Engineer: The target is a DUF306 domain-containing protein from Dyadobacter: MNRIYFELYSKSREATIYTIRFEGCLSTETDLFVDEYLEKGFSEDILAIKRWLINIENRGAQLRYFRAENNVFAGPVSFSRLRIYCIRCSHNIVVIDGGGEKKGQKTQDGAETWKAMKLMMAIDEKLIVKIQENEIRYSNDLMTLEGELFIDLKL

The starting nanobody, numbered sequentially along its chain, is: QVQLVESGGGVVQPGRSLRLSCAASGFDVSLFPMGWYRQAPGKQRELVASIDWDGKSTNYADSVKGRFTISRDNSKNTMYLQMNSLKPEDTAVYYCARLGLLYSPVIVRASYWGQGTQVTVSS

This is the structural model for those sequences.
Amino acid sequence: MNRIYFELYSKSREATIYTIRFEGCLSTETDLFVDEYLEKGFSEDILAIKRWLINIENRGAQLRYFRAENNVFAGPVSFSRLRIYCIRCSHNIVVIDGGGEKKGQKTQDGAETWKAMKLMMAIDEKLIVKIQENEIRYSNDLMTLEGELFIDLKL
Amino acid sequence: QVQLVESGGGVVQPGRSLRLSCAASGFDVSLFPMGWYRQAPGKQRELVASIDWDGKSTNYADSVKGRFTISRDNSKNTMYLQMNSLKPEDTAVYYCARLGLLYSPVIVRASYWGQGTQVTVSS
Repeated sequence: MNRIYFELYSKSREATIYTIRFEGCLSTETDLFVDEYLEKGFSEDILAIKRWLINIENRGAQLRYFRAENNVFAGPVSFSRLRIYCIRCSHNIVVIDGGGEKKGQKTQDGAETWKAMKLMMAIDEKLIVKIQENEIRYSNDLMTLEGELFIDLKL
Repeated sequence: QVQLVESGGGVVQPGRSLRLSCAASGFDVSLFPMGWYRQAPGKQRELVASIDWDGKSTNYADSVKGRFTISRDNSKNTMYLQMNSLKPEDTAVYYCARLGLLYSPVIVRASYWGQGTQVTVSS
């Protein structure tokens, strides 16, 4: 059983972005993804992800910014060699994880993107249950998550 | 390999100034917000100042506003903390930190730390 914490990544006027961290890890999954791909020479693609996230911060998590991937979402939808996976909780709340290099048009075309998508699907499933059971709630202004901001995942 | 190396600490009298430097290597520093934290003996590490990737947005702890200035020179991969009007309460180990891709003046959590540099303010 692995505990995963939802951690604030940024909070802005139009959107709050969370990331995830496994218990016992010093780095978030987003930090690990960013460092891995910077080391692999994908600096322009990481910059594209940064710009995509800034656009969400400035304008909210508009559905057109995302590619639907089963029960979860991915971006950027524009030209990029990298794809990051996320849960779009609302227009104002997004949870990001990591991703991988696109090997084709579909997520299952690459092992890294497939793994990242499957992890986010599992996290999304647990998050939905926590919200249904009122262990995690939306704040009164609908800008943040409150409560027990963790899930337990069997990996 | 990400490395952050602080320098410029020392022992000074109250009212004097120090300038801390943080040399960054192993990553493109211009992609990241950066911060200075400090830890006094027996206390938790606290954010002192943070700065966005382009230097245009900064944030300061209330205890240092008006006295400390964070800055960066991306061409030199270096961040600075100018500390004026130092007080005994500023005595701590000061740490350079790399933050996440997105700047947030409210919520900042560093994944990478330097080794720290001691600042001691005593009469």

Analyst: All structures and binding changes here are computed predictions, not measurements.

Engineer: What does Ser111→Thr in the nanobody's CDR3 do?

Analyst: Predicted affinity increases, and this mutant becomes the template. Serine grazes target Ser27 and Asp31, while threonine grazes only Asp31, and binder Ser104 stops resting on target Ser10. These contacts don't explain the gain.

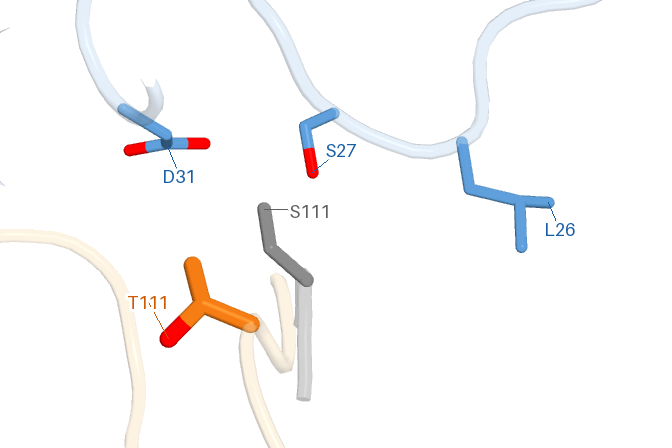
Ser111→Thr near target Leu26, Ser27 and Asp31, with the old side chain gray, the new one orange and target residues blue. Throughout, dashed lines are the polar contacts of just the one model drawn; the discussion ignores those that don't recur across predictions.

Engineer: And Arg98→Ser with Gly100→Pro, both in CDR3?

Analyst: Predicted affinity is far lower, so the template stays. Arg98 forms a salt bridge with target Asp35, Gly100 has no stable contact, and the mutant cannot be placed reliably. Losing the charge pair may be responsible, though proline could also distort the loop.

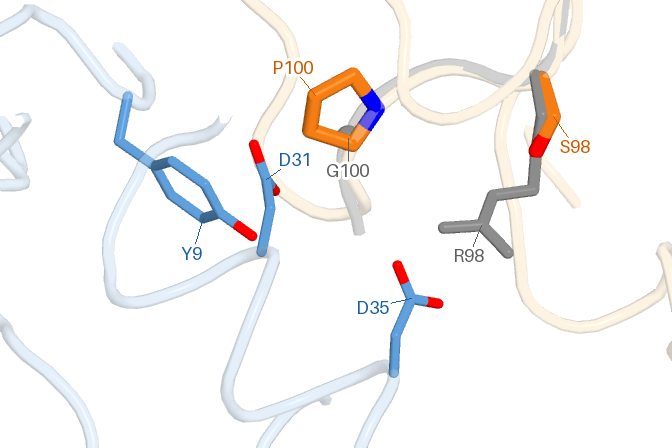
Arg98→Ser and Gly100→Pro, overlaid on the template's pose, near target Tyr9, Asp31 and Asp35.

Engineer: What about Gly100→Phe with Arg109→Trp in the same loop?

Analyst: That is a poorer predicted binder. Phe100 gains contact with target Tyr9, Thr28 and Asp31, but Arg109's packing against Tyr9 and salt bridge to Asp31 give way to glancing tryptophan contacts. The added bulk may not repay the lost charge pair.

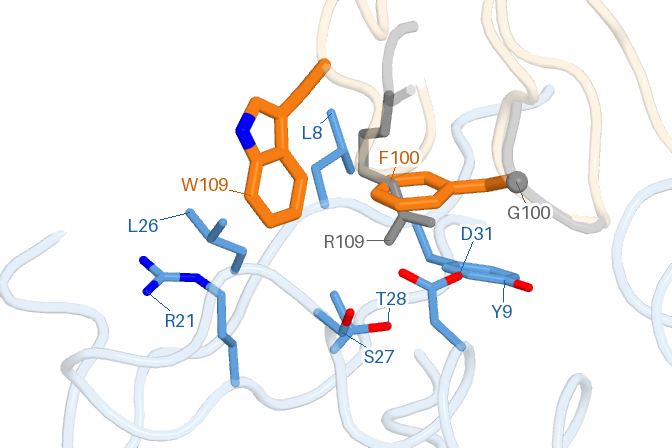
Gly100→Phe and Arg109→Trp near target Tyr9, Arg21, Leu26, Thr28 and Asp31.

Engineer: How does Lys56→Arg in CDR2 fare?

Analyst: It is predicted to be harmless but brings no gain, so the template keeps lysine. Neither side chain engages the target consistently.

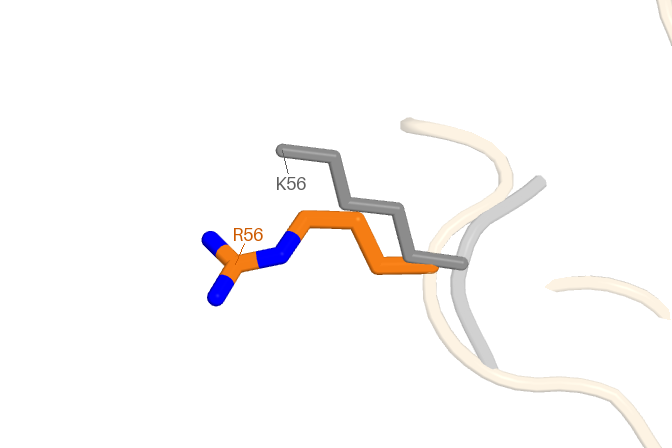
Lys56→Arg, with no target residue close enough to draw.

Engineer: And Leu31→Phe in CDR1?

Analyst: Predicted affinity decreases. Like leucine, phenylalanine lies against target Leu38 and Leu47, and it also reaches Ser43. However, binder Leu101 loses its backbone hydrogen bond to target Lys50, and binder Arg109 leaves target Tyr9. The larger ring may be nudging CDR3 out of place.

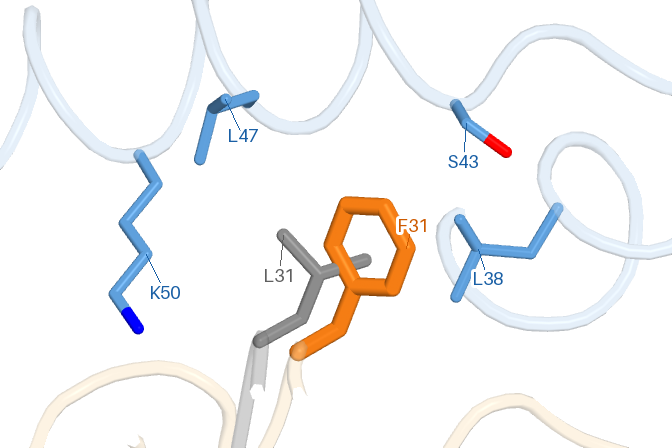
Leu31→Phe among target Leu38, Ser43, Leu47 and Lys50.

Engineer: What happens with Phe32→Tyr in CDR1 and Leu101→Gly in CDR3?

Analyst: The mutant is predicted to bind far worse, with no dependable pose. In the template, both residues cover the target's helices: Phe32 meets Val34 and Leu38, and Leu101 meets Ile46 and Lys50. Glycine removes a hydrophobic side chain and tyrosine brings a hydroxyl to a nonpolar patch, so either could be at fault.

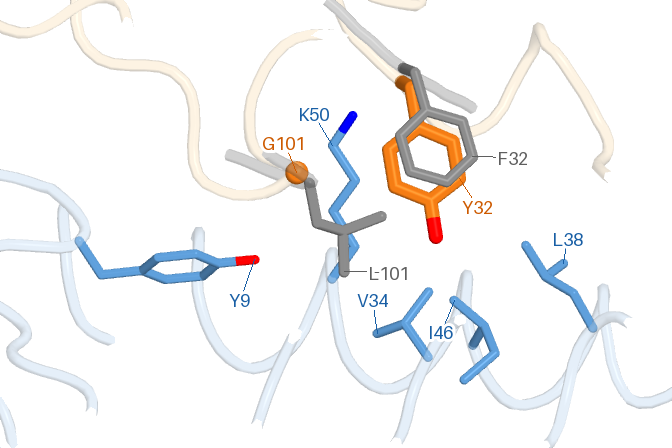
Phe32→Tyr and Leu101→Gly near target Val34, Leu38, Ile46 and Lys50.

Engineer: And Leu101→Phe with Arg109→Thr?

Analyst: Predicted affinity is about the same, and the template stands. Phe101 keeps leucine's contacts and adds target Tyr9 and Val34, while binder Trp53 gains target Leu47 and Ile54. Thr109 gives up arginine's hold on target Tyr9 and Asp31, so gains and losses may cancel.

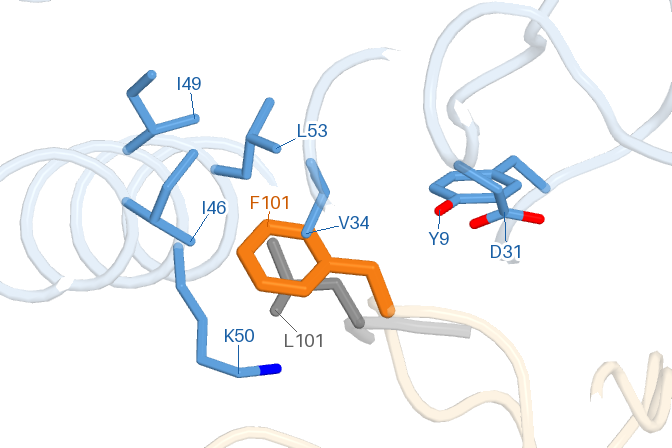
Leu101→Phe among target Tyr9, Val34, Ile46 and Lys50.

Engineer: What about Leu101→Gly with Ser104→Ala, also in CDR3?

Analyst: Predicted affinity decreases sharply, and no convincing complex emerges. Ser104 only brushes target Lys11, whereas Leu101 sits against a helix. Both mutants with Gly101 fare badly, which points to the missing leucine, although neither isolates it.

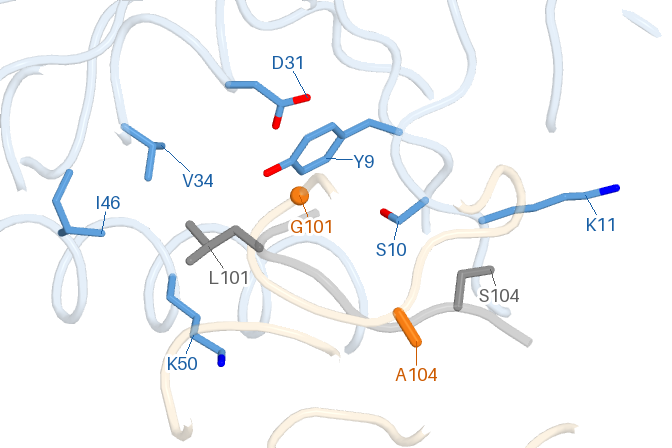
Leu101→Gly and Ser104→Ala near target Tyr9, Lys11, Ile46 and Lys50.

Engineer: And Ser104→Asn alone?

Analyst: Predicted binding is essentially unchanged, so serine stays. Asparagine turns the light touch on target Lys11 into a hydrogen bond to its backbone. Perhaps offsetting that, binder Leu101 loses its bond to target Lys50, and binder Leu102 comes off target Ser10.

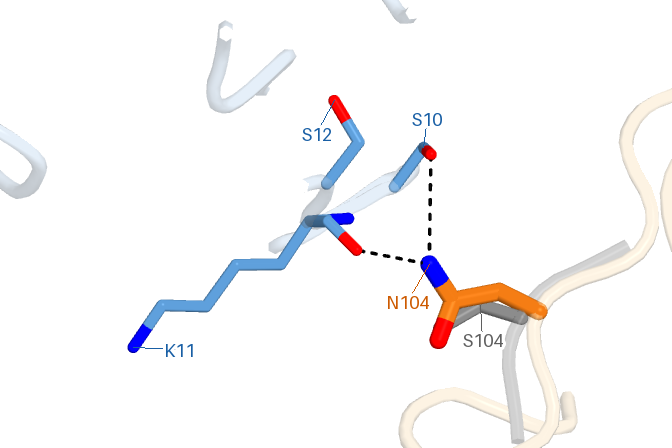
Ser104→Asn beside target Ser10, Lys11 and Ser12.

Engineer: What do Gly100→Pro and Tyr112→His do together in CDR3?

Analyst: They are predicted to be helpful, and both enter the template. Proline settles against target Tyr9, where glycine has no steady contact, while histidine only skims target Asp35, which tyrosine leans on. Binder Ser104 regains target Ser10, though binder Leu101, Ile107 and Arg109 each lose some contact. Neither mutation can take sole credit, but proline's acceptability here suggests that Arg98→Ser drives the earlier large drop.

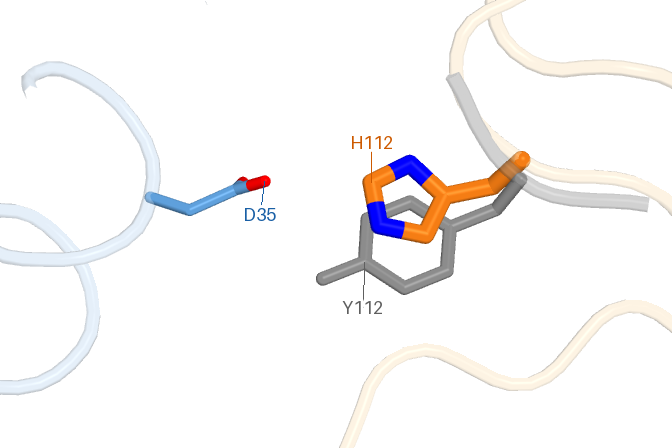
Tyr112→His beside target Asp35.

Engineer: And Pro100→Gly with Ile107→Val, further along CDR3?

Analyst: Predicted affinity holds level, leaving the template as it is. Glycine gives up proline's contact with target Tyr9, while valine keeps isoleucine's contacts with target Leu8 and Tyr9 and adds Ser10. Binder Leu101 recovers its bond to target Lys50, but binder Arg109 loses a salt bridge to target Glu7, so the trade may be even.

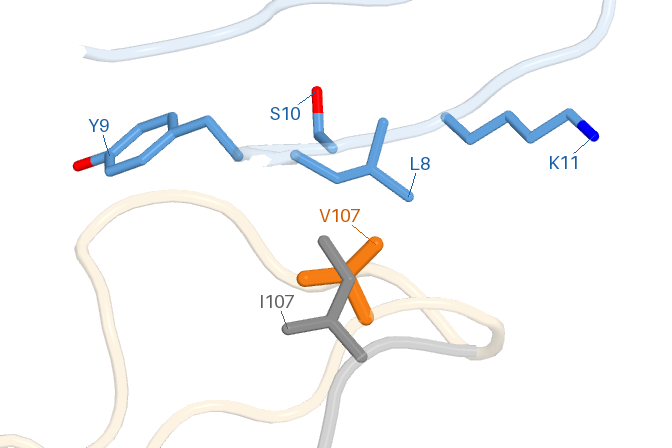
Ile107→Val along target Leu8, Tyr9, Ser10 and Lys11.

Engineer: And Pro100→Ser with Ile107→Val?

Analyst: Predicted affinity is higher, making this the template. Serine preserves the packing against target Tyr9 and adds a hydrogen bond to Asp31. Valine again spans target Leu8 to Ser10, and binder Leu101 again bonds to target Lys50. This differs from the previous mutant only at position 100, so serine's hydroxyl, a good partner for a carboxylate, plausibly supplies the advantage.

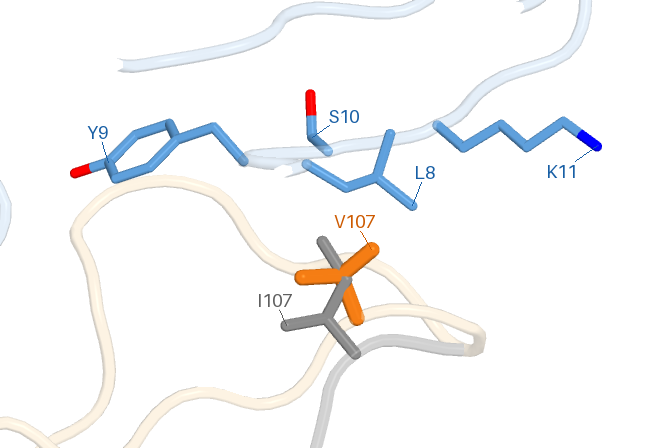
Ile107→Val beside target Leu8, Tyr9, Ser10 and Lys11.

Engineer: How does Ser100→Asn compare?

Analyst: It is predicted to bind worse. Asparagine still lies against target Tyr9 but hydrogen-bonds to its backbone instead of to Asp31. Binder His112 gains a bond to target Asp35, while binder Arg109 and Thr111 come off target Thr28 and Asp31, respectively. The longer side chain seems to fit this spot less well.

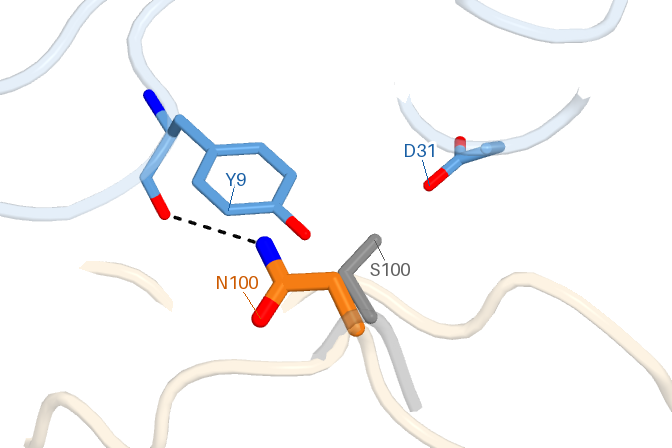
Ser100→Asn near target Tyr9 and Asp31.

Engineer: What about Phe32→Glu with Ser104→Leu?

Analyst: The pair is predicted to be very harmful, and the pose becomes uncertain. Glutamate would put a charge where Phe32 covers target Val34 and Leu38. Leucine lacks the hydroxyl of Ser104, which in this template touches target Ser10 and bonds to the Lys11 backbone. Either change could matter.

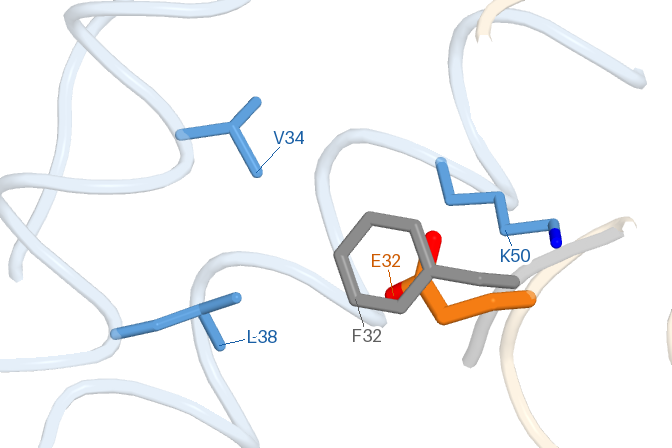
Phe32→Glu, overlaid on the template's pose, near target Val34, Leu38 and Lys50.

Engineer: And Leu102→Arg with Thr111→Ser in CDR3?

Analyst: That is a far poorer predicted binder. Leu102 rests against target Tyr9, Ser10 and Leu53; arginine drops Ser10, reaches Ile54 and forms a salt bridge with Glu57. Meanwhile, binder Leu101 loses its backbone bonds to target Tyr9 and Lys50, and Ser111 lacks threonine's contact with target Asp31. The new charge pair apparently cannot make up for a less well seated loop, whichever mutation causes that.

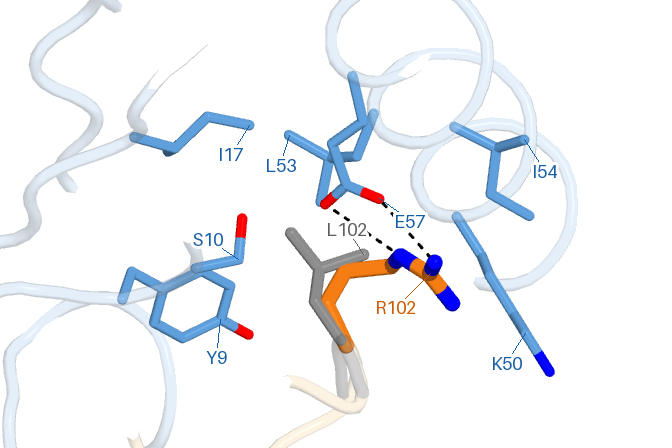
Leu102→Arg among target Tyr9, Ser10, Leu53, Ile54 and Glu57.

Engineer: What do Leu101→Glu and Thr111→Lys give?

Analyst: Much lower predicted affinity, with no reliable placement. Glutamate would carry a charge into leucine's place against target Ile46 and Lys50, which is probably costly despite the lysine. Lys111 may also be too long for threonine's spot beside target Asp31.

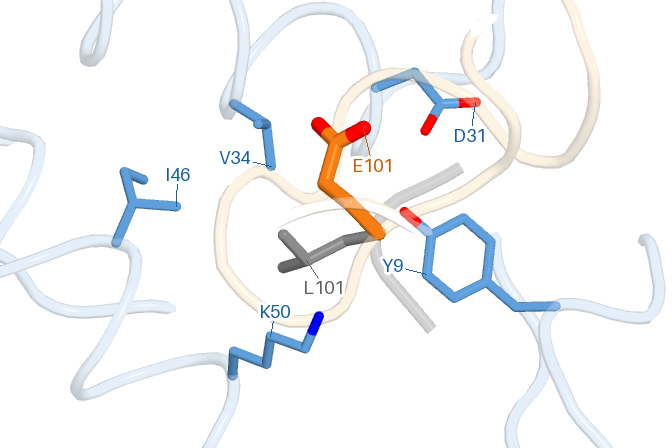
Leu101→Glu, overlaid on the template's pose, near target Tyr9, Val34, Ile46 and Lys50.

Engineer: And Ser100→Asn with Leu102→Ile?

Analyst: Predicted affinity decreases. Isoleucine retains leucine's partners and adds target Lys50, Ile54 and Glu57, but asparagine again forfeits the bond to target Asp31. Since Ser100→Asn alone is also predicted to be harmful, the wider packing appears not to rescue it.

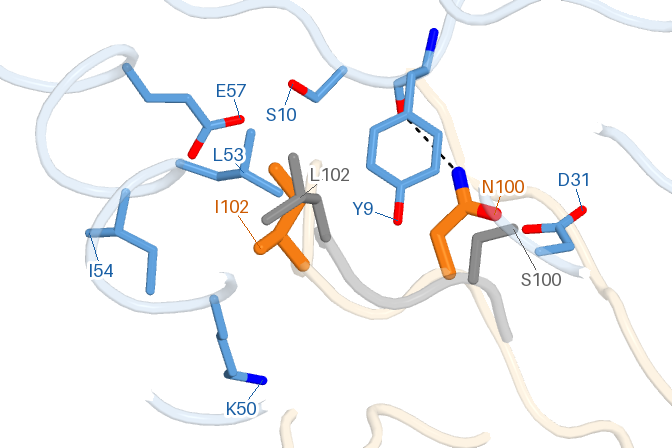
Ser100→Asn and Leu102→Ile near target Tyr9, Asp31, Leu53, Ile54 and Glu57.

Engineer: What about Arg98→Lys with Ser100→Val?

Analyst: This is predicted to bind far worse, and its pose is unresolved. Valine cannot make serine's hydrogen bond to target Asp31, and lysine, though positive, may not reproduce arginine's reach and geometry at target Asp35. Their effects can't be separated.

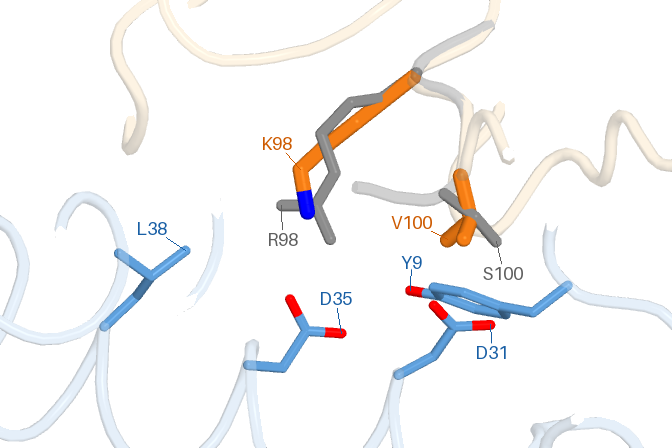
Arg98→Lys and Ser100→Val, overlaid on the template's pose, near target Tyr9, Asp31, Asp35 and Leu38.

Engineer: Which design comes out best overall?

Analyst: The template carrying Gly100→Ser, Ile107→Val, Ser111→Thr and Tyr112→His, which has a confidently modelled interface and far higher predicted affinity than the start: QVQLVESGGGVVQPGRSLRLSCAASGFDVSLFPMGWYRQAPGKQRELVASIDWDGKSTNYADSVKGRFTISRDNSKNTMYLQMNSLKPEDTAVYYCARLSLLYSPVVVRATHWGQGTQVTVSS

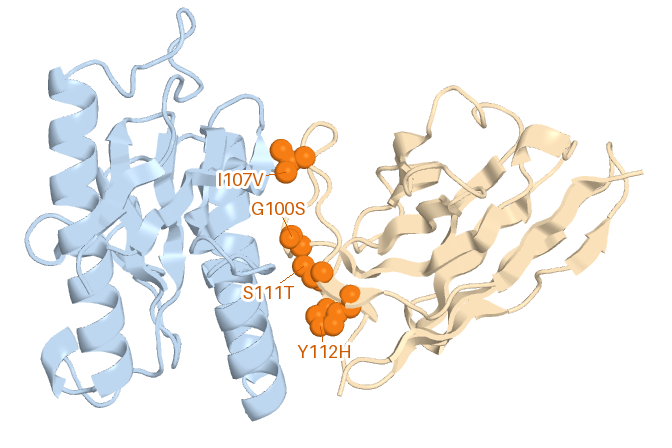
The final complex, with the target pale blue, the binder pale orange and side chains that differ from the start as orange spheres.

Engineer: So what does this target want from a binder?

Analyst: The predictions favor hydrophobic side chains against its helices: binder Leu31 on target Leu47, Phe32 on Val34 and Leu38, Leu101 on Ile46 and Lys50, and Leu102 on Leu53. Along the target's strand, they favor binder Val107 across Leu8 to Ser10, with the backbone of binder Leu101 bonding to both strand and helix.

For the target's acidic residues, they favor binder Arg98 at Asp35, Arg109 at Glu7, and small hydroxyl-bearing residues, Ser100 and Thr111, at Asp31.

They disfavor phenylalanine at binder position 31 and asparagine at 100. With less certainty, because the evidence comes from paired mutations, they also argue against replacing Arg98, stripping the side chain from 101, or putting a charge at 32, 101 or 102.